The target is an integrase family protein from Pseudomonas, possibly just one domain of it.

Target sequence: MALSDTTVRQVRITGNDYTVGDTDGLALNVTARGGKNWRFRYYWAGVQKRMSLGSYRQISLKEARARRDEARALVAQGINPYEHHKQQRGWNITRLQTSMWSHFPNFP

Starting nanobody, numbered sequentially along the chain: DVQLQASGGGSVQAGGSLRLSCVASQNLDDITLMGWYRQVPGSQRERVALIGRYLIHYAGSVEGRFTISRDNAKNSIYLQMNNLKPEDSAVYYCRAYKGSSYWGQGTQVTVSS

The predicted pose of the binder on its target:
């Protein structure tokens, strides 16, 4: 099921981490204290990978979907989108996104 | 459909530089990925560089020498090619991916020893 902007705004704070899925590997991770972070799940070399696409505070649902679509296009061409992100680090987009990458399986 | 016009090819000696340009008929934020490919006669087109709104990728053979960039105000992407080698000689094609692939006309790059 696809997320809506309303659903994303109205997620509940439950005291536990949980995930609400969109389509095509995008999900919103909701932390125990209500933090909202975009995640992209994909398969690489037979292993499920997950990468951050940014915080909901800074990245709208529309922007998260655009980032998901770019990353999916790279995967389809045999390029690991995590390595692409690392390559951009030394450029002018580098900053703060980098040290907490997570490659955990999806926990539905 | 996305229409693409590539330009900037030419002849240079090894070690030289060229800058390719590709103008798209749409705002680049409406295109998932753009990039440059190259082809020598008798071979398949090979990927050189890709750029999206957020992501950049280079082929290993050009990393460190080539730089892809985009300018949304001009609906354009660019490929700055430095330290050119004879093996970089090819027809270079601009590609846009938006549900389907759209290709520009080729521009010839020739690098002499």
């Amino acid at each position: 099921m696809a997320l809506s902007d309303t659903t994303v705004r109205q997620v509940r704070i439950t005291g536990n981490d949980y995930t609400v899925g969109d389509t095509d590997g995008l999900a919103l991770n909701v932390t125990a204290r209500g933090g909202k972070n975009w995640r992209f799940r994909y398969y690489w070399a037979g292993v499920q990978k997950r990468m951050s696409l940014g915080s909901y505070r800074q990245i709208s649902l529309k922007e998260a979907r655009a980032r998901r679509d770019e990353a999916r296009a790279l995967v389809a061409q045999g390029i690991n989108p995590y390595e692409h992100h690392k390559q951009q680090r030394g450029w002018n987009i580098t900053r703060l996104q980098t040290s907490m990458w997570s490659h955990f399986p999806n926990f539905p | 459909d996305v229409q693409l016009q590539a330009s900037g090819g030419g002849s240079v000696q090894a070690g030289g530089s060229l800058r390719l340009s590709c103008v798209a008929s749409q705002n680049l934020d409406d295109i998932t990925l753009m990039g440059w490919y190259r082809q020598v006669p008798g071979s398949q087109r090979e990927r050189v560089a890709l750029i999206g709104r957020y992501l950049i990728h280079y082929a290993g053979s050009v990393e460190g020498r080539f730089t892809i960039s985009r300018d949304n105000a001009k609906n354009s992407i660019y490929l700055q090619m430095n330290n050119l080698k004879p093996e970089d000689s090819a027809v270079y094609y601009c590609r846009a991916y938006k549900g389907s692939s759209y290709w520009g006309q080729g521009t010839q790059v020739t690098v002499s020893s």

All structures and changes in binding here are computed, not measured.

Q: What does L55R do to the interaction? The binder's Leu55, in CDR2, rests against target Glu70, Leu74 and His84, and its backbone hydrogen-bonds to Glu70.

A: It tightens the predicted interaction, making this candidate the current lead. In a shifted pose, Arg55 keeps the Glu70 and Leu74 contacts and hydrogen-bonds to target His85. Arginine probably suits the spot because it pairs a greasy stem with a polar tip.

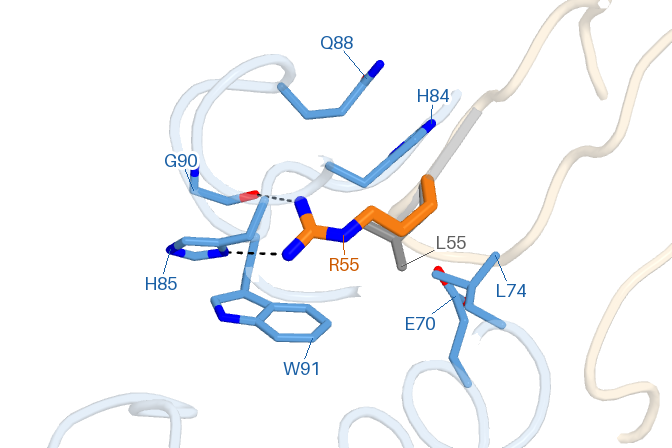
L55R near target Glu70, Leu74, His84 and His85, with the old side chain gray, the new one orange and target residues blue. In every panel, a dashed line is a polar contact in that particular model; the text follows the consensus of the predictions, so the two can differ.

Q: What would you expect from Y54N/R55P? Beside Arg55, the binder's Tyr54 lies against target Ala66, Arg67, Glu70 and Trp91, and also bonds to Glu70 through its backbone.

A: Expect much weaker binding. Asn54 finds no lasting contact, Pro55 only grazes target His84 and Gln88, and both backbone bonds to Glu70 vanish. Losing the ring and adding proline, which has no backbone NH, could each contribute.

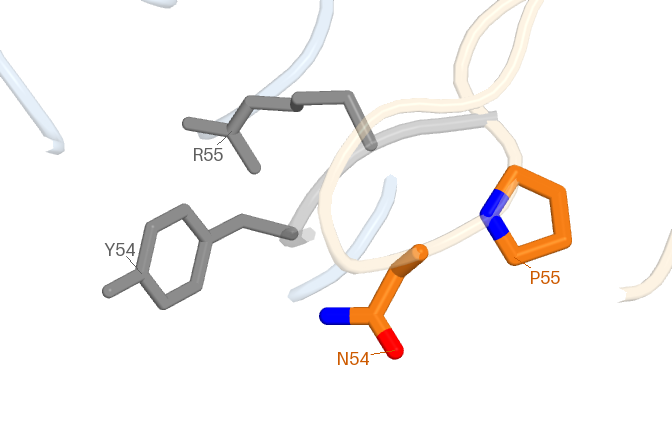
Y54N/R55P, with no target residue close enough to draw.

Q: In which direction does D30T/R95T push binding? The binder's Asp30, in CDR1, has no consistent target contact, while Arg95, in CDR3, hydrogen-bonds to target Gln77.

A: Upward, in the prediction, and both swaps join the lead. Neither threonine holds a contact, although the binder's Thr32 now meets target Glu70 and its Tyr97 meets target Ala76. The contacts do not clearly explain the gain, and neither swap can claim it alone.

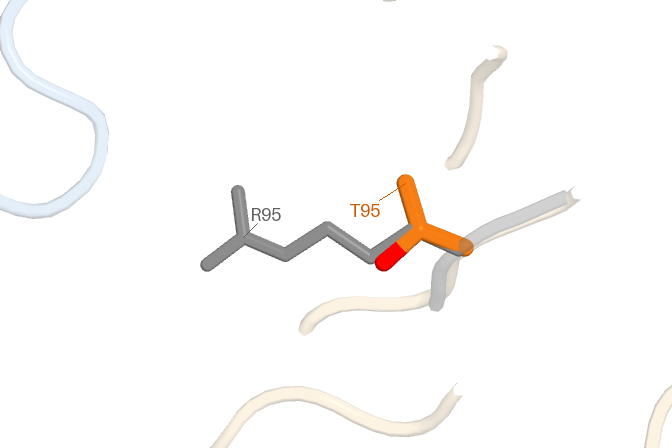
R95T, with no target residue close enough to draw.

Q: What does L33E/R55Y do to the interaction? The binder's Leu33, in CDR1, sits on target Glu70, Ala73 and Leu74. In the current lead, Arg55 touches target Glu70, Leu74, His84 and Trp91, and hydrogen-bonds to the backbone of Pro81.

A: It loosens the predicted interaction sharply, leaving no reliable pose. A glutamate at 33 would bring negative charge to a nonpolar patch beside target Glu70, a plausible problem, but the tyrosine may share the blame.

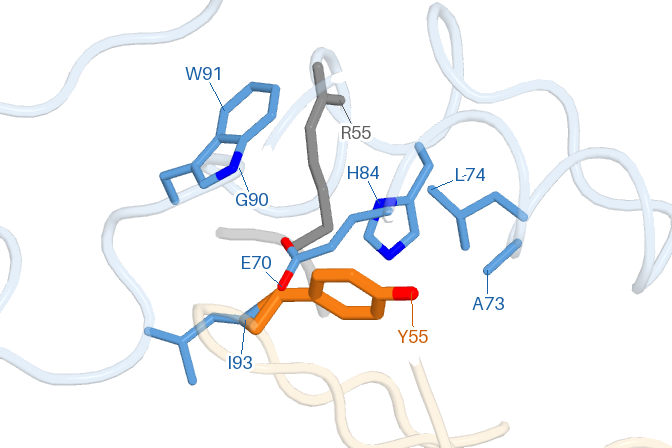
R55Y, shown with target Glu70, Leu74, His84 and Trp91.

Q: What would you expect from L50H/G52Y, both in CDR2? The binder's Leu50 leans on target Gln77 and Ile79, and the backbone of its Gly52 hydrogen-bonds to target Thr94.

A: Expect a large drop in binding. No trustworthy pose emerges, so there are no new contacts to read. A ring may not fit where glycine sat, and histidine may be too polar for the leucine's place.

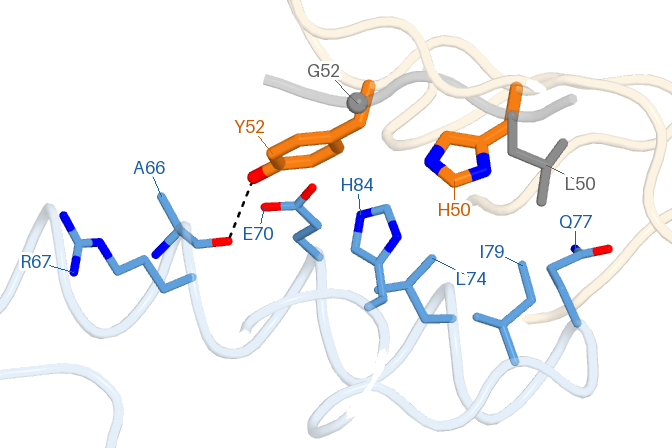
L50H/G52Y, shown with target Glu70, Leu74, Gln77 and Ile79.

Q: Which way does G52A/I56E push binding? Gly52 has its backbone bond to target Thr94. The binder's Ile56, also in CDR2, touches Thr94 and makes a backbone hydrogen bond to target Gln88.

A: Steeply downward, by prediction, with no dependable placement on the target. Perhaps even a methyl group crowds position 52, or perhaps a charge is unwelcome at 56. This pair cannot separate the two.

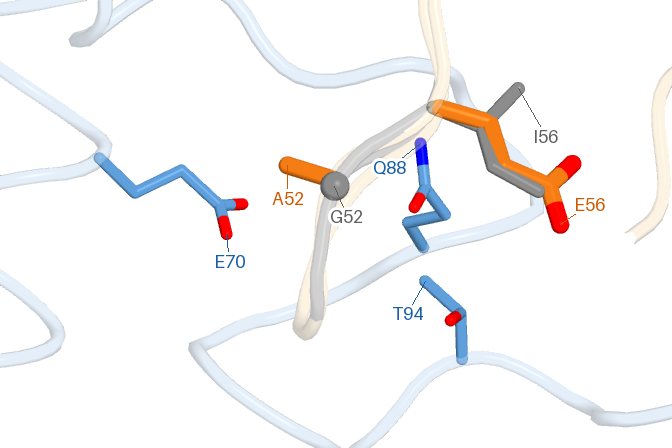
G52A/I56E laid onto the lead's pose, near target Glu70, Gln88 and Thr94.

Q: What does L50P/G52A/Y54H/Y58D do to the interaction? Leu50 touches target Gln77 and Ile79, Gly52 bonds to Thr94, and Tyr54 covers Ala66, Arg67, Glu70, Trp91 and Ile93. The binder's Tyr58 has no regular partner.

A: It greatly loosens the modelled interaction, and the pose is again uncertain. Four swaps could disturb CDR2 in several ways, including proline distorting the strand that leads into the loop.

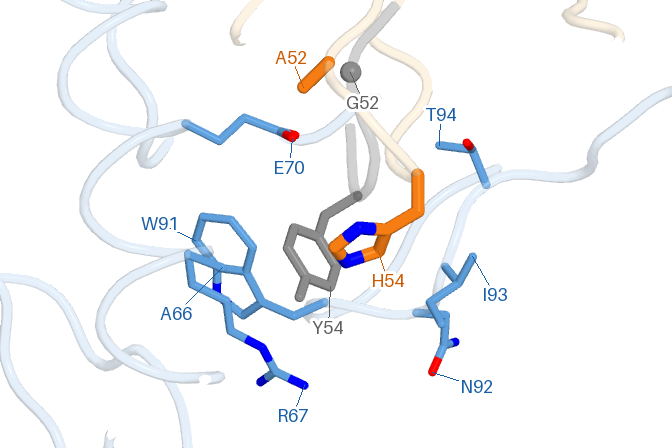
G52A and Y54H laid onto the lead's pose, near target Ala66, Arg67, Glu70 and Thr94.

Q: What would you expect from R55Y alone? It replaces the arginine that lies across target Leu74 and bonds to the backbone of Pro81.

A: Expect weaker binding. The pose shifts, and Tyr55 keeps contact with target Glu70, Leu74 and His84 but loses Pro81 and Trp91. A rigid ring probably cannot place its polar group as arginine does. The drop is milder than with L33E/R55Y, suggesting that Glu33 added harm there.

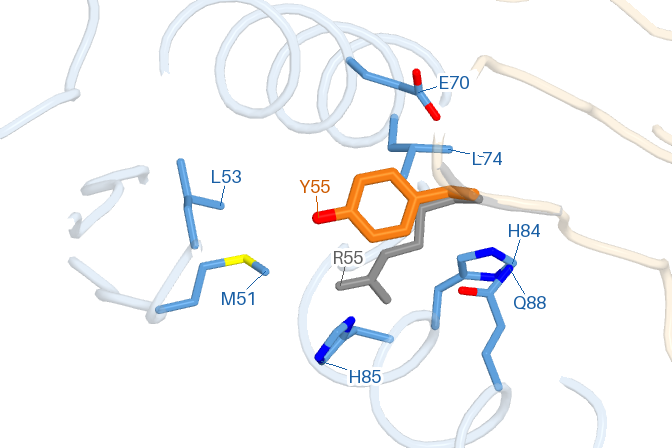
R55Y, shown with target Glu70, Leu74, His84 and His85.

Q: In which direction does Y54F push binding? The binder's Tyr54 spans target Ala66, Arg67 and Glu70, along with Trp91 and Ile93.

A: Nowhere much: predicted binding stays put, and so does the lead. Phe54 keeps the first three contacts and trades the other two for target Glu63. As the pose shifts, the binder's Arg53 gains a salt bridge to Glu63 and the hydrogen bonds to target Thr94 disappear. The hydroxyl seems dispensable.

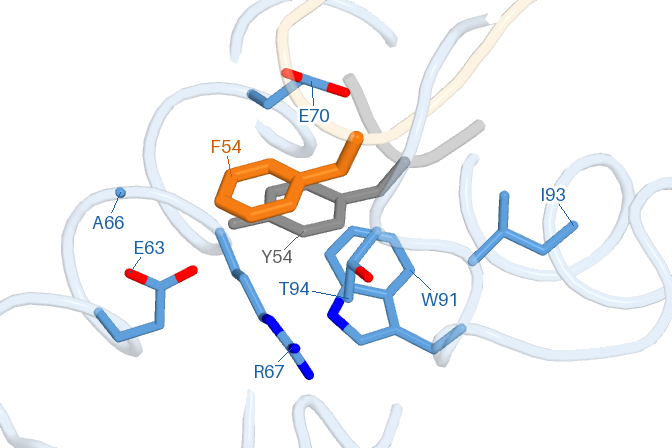
Y54F, shown with target Glu63, Ala66, Arg67 and Glu70.

Q: What does L33K/G52R do to the interaction? Leu33 nestles against target Glu70, Ala73 and Leu74, while Gly52 bonds to Thr94 through its backbone.

A: It loosens the predicted interaction severely, and no convincing pose is found. Positive charges might look attractive near target Glu70, but these probably cost nonpolar packing at 33, room at 52, or both.

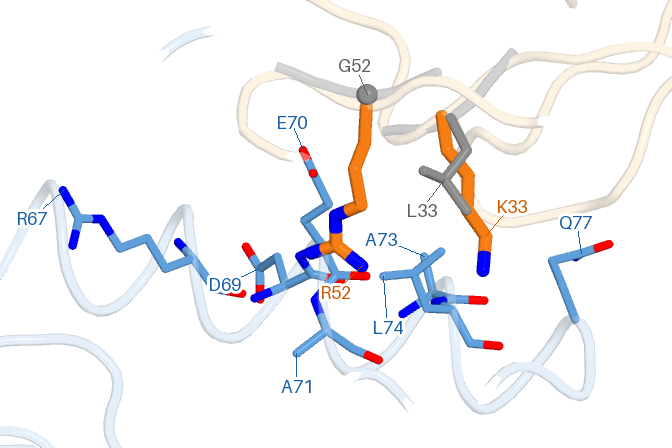
L33K/G52R laid onto the lead's pose, near target Asp69, Glu70, Ala73 and Leu74.

Q: What would you expect from R55N? Arg55 reaches past target Glu70 and Leu74 to Trp91 and the Pro81 backbone.

A: Expect roughly unchanged binding, so the lead keeps arginine. In a shifted pose, Asn55 gives up Pro81 and Trp91 but adds a side-chain hydrogen bond to target Glu70, while still touching Leu74 and His84. A well-placed hydrogen bond seems to matter more here than length or positive charge.

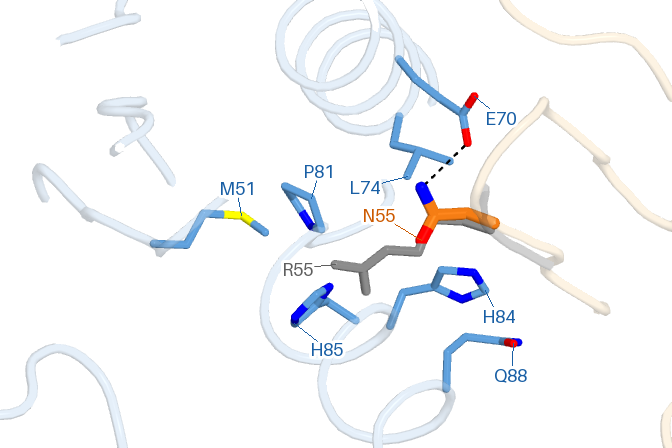
R55N, shown with target Glu70, Leu74, Pro81 and His84.

Q: Which way does L50Y/G52Q/R55L/Y97F push binding? Leu50 meets target Gln77 and Ile79, Gly52 bonds to Thr94, and Arg55 bonds to Glu70 and Pro81. In CDR3, the binder's Tyr97 rests on target Ala73 and Ala76.

A: Far downward, as modelled, and the binder docks differently. Tyr50 hydrogen-bonds to target His84, Gln52 bonds to the Glu70 backbone, and Phe97 adds Arg72. Leu55, however, leaves Glu70 for His84 and Gln88. The new contacts apparently do not make up for the old arrangement.

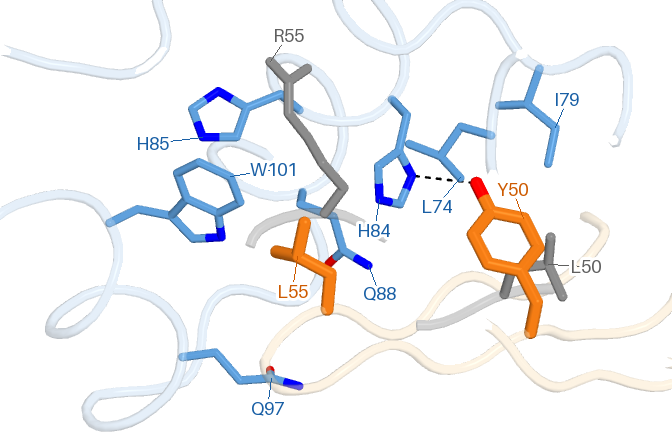
L50Y and R55L, shown with target Leu74, Ile79, His84 and Gln88.

Q: What does R55L alone do to the interaction? It restores the starting leucine in place of the arginine that bonds to target Pro81 and touches His84.

A: It loosens the predicted interaction substantially. Leu55 keeps the backbone bond to target Glu70 and touches Leu74 and Trp91, but loses Pro81 and His84. The bonds to target Thr94 also go, though R55N lost those at no evident cost. The likelier explanation is that leucine's side chain cannot hydrogen-bond.

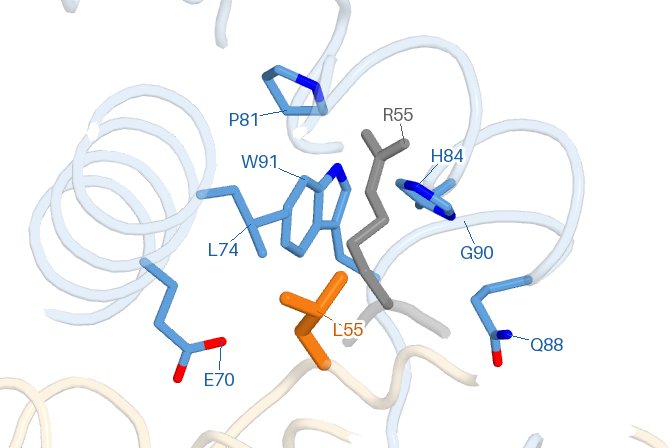
R55L, shown with target Glu70, Leu74, Pro81 and Trp91.

Q: What would you expect from L33M/L50N/I56R/Y58F? Leu33 covers target Glu70, Ala73 and Leu74, Leu50 meets Gln77 and Ile79, and Ile56 engages Gln88 and Thr94. Tyr58 holds no contact.

A: Expect much weaker binding. Met33 loses target Ala73, Asn50 touches only Leu74, and Arg56 and Phe58 merely brush the surface. The binder's framework residues Tyr37 and Arg47 also lose their hydrogen bonds to target Gln77. The grip around Gln77 seems to slip, though no single swap can be blamed.

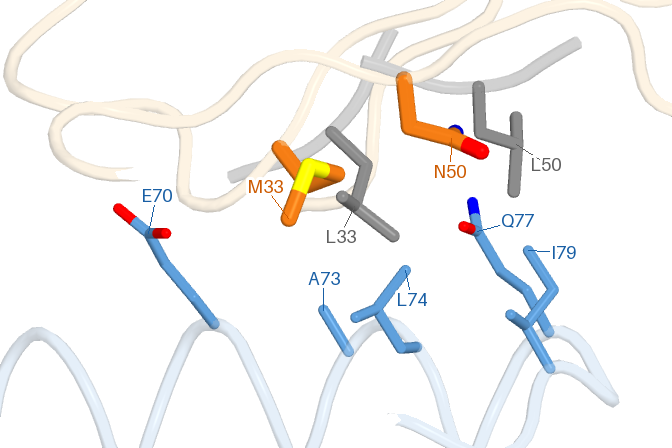
L33M and L50N, shown with target Ala73, Leu74, Gln77 and Ile79.

Q: In which direction does R53H push binding? The binder's Arg53, in CDR2, uses its backbone to hydrogen-bond to target Glu70 and Thr94.

A: Downward, the prediction says. His53 keeps the Glu70 bond but loses Thr94, and the shifted pose takes the binder's Arg55 off target Leu74. Since the old bonds came from the backbone, the effect may be indirect, through how the loop sits. Losing positive charge near an acidic surface could also matter.

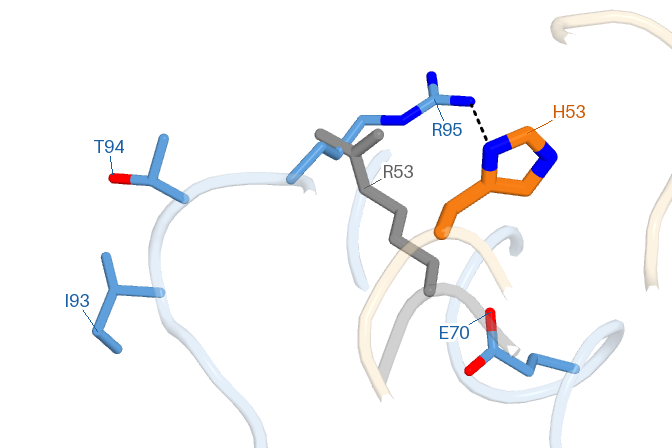
R53H, shown with target Glu70, Ile93 and Thr94.

Q: What does L50I/Y58W do to the interaction? Leu50 contacts target Gln77 and Ile79, whereas Tyr58 has no settled partner.

A: It loosens the predicted interaction. Trp58 reaches target His84, but Ile50 keeps only Ile79. The pose shifts, and the binder's Ser101 hydrogen-bonds to target Gln77 while its Tyr37 lets go. Leucine's shape may fit better than isoleucine's, or the larger tryptophan may nudge the binder out of place.

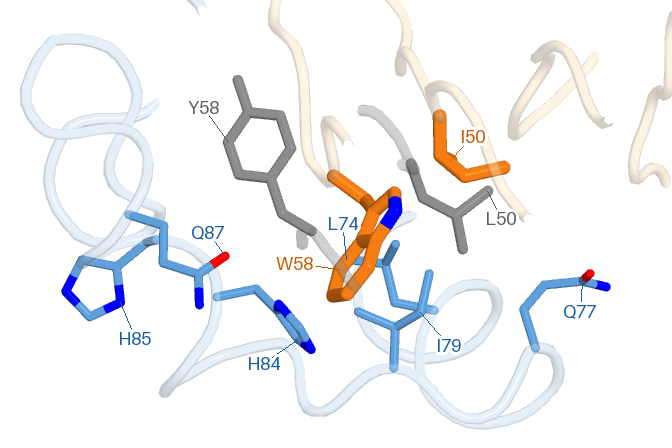
L50I/Y58W, shown with target Gln77, Ile79 and His84.

Q: What would you expect from T32I/Y54F/T95R/Y97I? In CDR1, Thr32 touches target Glu70 and Ala73. Tyr54 lies over Ala66, Arg67, Glu70, Trp91 and Ile93, Thr95 has no lasting contact, and Tyr97 sits on Ala73 and Ala76.

A: Expect stronger binding, and all four swaps enter the lead. Ile32 lies against target Asp69 and Glu70, and Phe54 keeps Ala66, Arg67 and Glu70. The restored Arg95 hydrogen-bonds to target Gln77, which Ile97 also touches. In the shifted pose, the binder's Arg53 forms a salt bridge with target Glu63, and its His57 bonds to target His84.

Y54F alone was neutral, so the gain probably involves the other swaps or their combination.

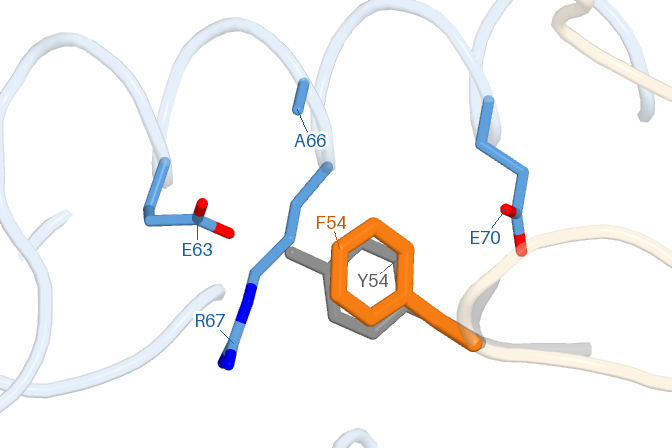
Y54F, shown with target Glu63, Ala66, Arg67 and Glu70.

Q: Which way does L33M/R53K/R55E/Y58P push binding? In the current lead, Leu33 sits on target Glu70, Ala73 and Leu74, and Arg53 pairs with Glu63. Arg55 touches target Leu74 and bonds to Pro81, while Tyr58 remains unengaged.

A: Sharply downward, by prediction. Met33 preserves the leucine's contacts and Pro58 only skims the target, but Lys53 loses the salt bridge and Glu55 loses Leu74 and Pro81. Both backbone bonds to target Glu70 survive, so they are evidently not enough. Repulsion between the binder's Glu55 and target Glu70 may contribute.

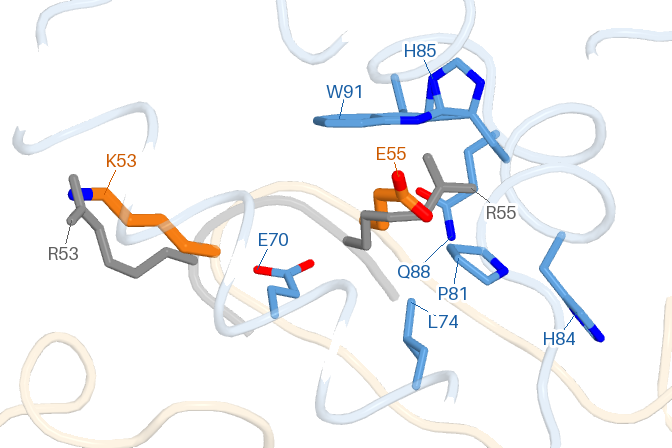
R53K and R55E, shown with target Glu70, Leu74, Pro81 and His85.

Q: What does G52D/R55Y do to the interaction? Gly52 now only grazes target Glu70, while Arg55 bonds to Glu70 and Pro81 and touches Leu74.

A: It loosens the predicted interaction drastically, leaving no credible pose. R55Y alone hurt an earlier lead, and aspartate would add bulk and negative charge beside target Glu70.

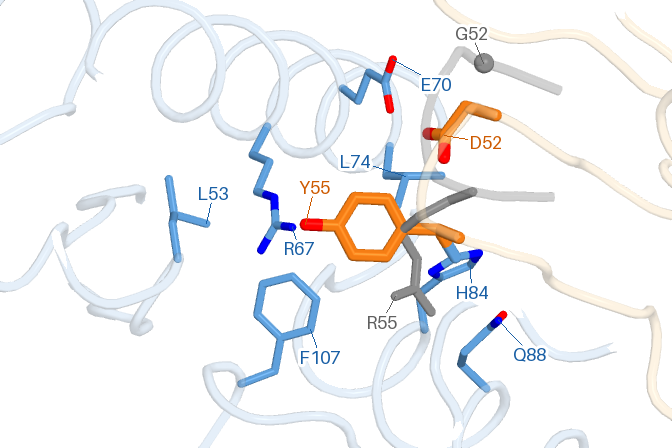
G52D/R55Y, shown with target Arg67, Glu70, Leu74 and His84.

The best design overall carries D30T/T32I/Y54F/L55R/Y97I, with position 95 back at its original arginine. It is predicted to bind far better than the starting nanobody, with a confidently modelled interface.

Final sequence: DVQLQASGGGSVQAGGSLRLSCVASQNLDTIILMGWYRQVPGSQRERVALIGRFRIHYAGSVEGRFTISRDNAKNSIYLQMNNLKPEDSAVYYCRAIKGSSYWGQGTQVTVSS

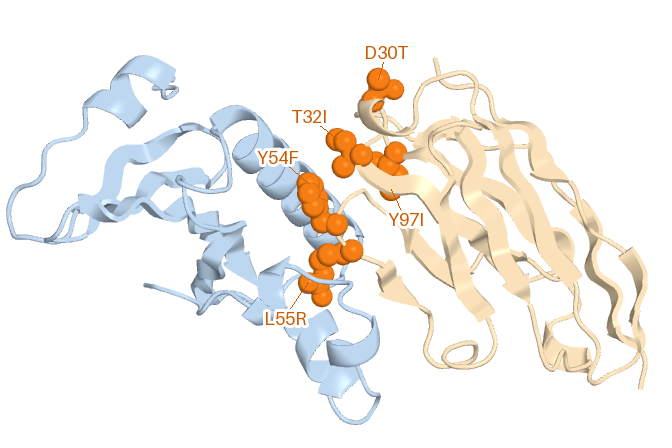
The final complex, with the target pale blue, the binder pale orange and side chains that differ from the start as orange spheres.

The predictions favor a binder that follows the target's helix from Glu63 to Gln77, with the backbone of binder positions 53 to 55 hydrogen-bonded to target Glu70. They favor arginine at 53, within reach of target Glu63, and an aromatic ring at 54 over target Ala66 and Arg67, where phenylalanine and tyrosine do about equally well. Position 55 seems to need a side chain that makes its own hydrogen bond while touching target Leu74, as arginine and asparagine do.

Around that core, the binder's Ile32 and Leu33 cover the target from Asp69 to Leu74. Its Arg47, Leu50, Arg95 and Ile97 gather around target Gln77, and its His57 meets target Ile79 and His84. The individual worth of these contacts is less certain, since none of these positions was changed alone.

The clearest things to avoid are leucine or tyrosine at 55 and histidine at 53. The predictions also favor keeping Leu33, Leu50 and Gly52, and keeping new acidic residues away from target Glu70. Every candidate that broke with that advice fared worse, though always with other swaps alongside.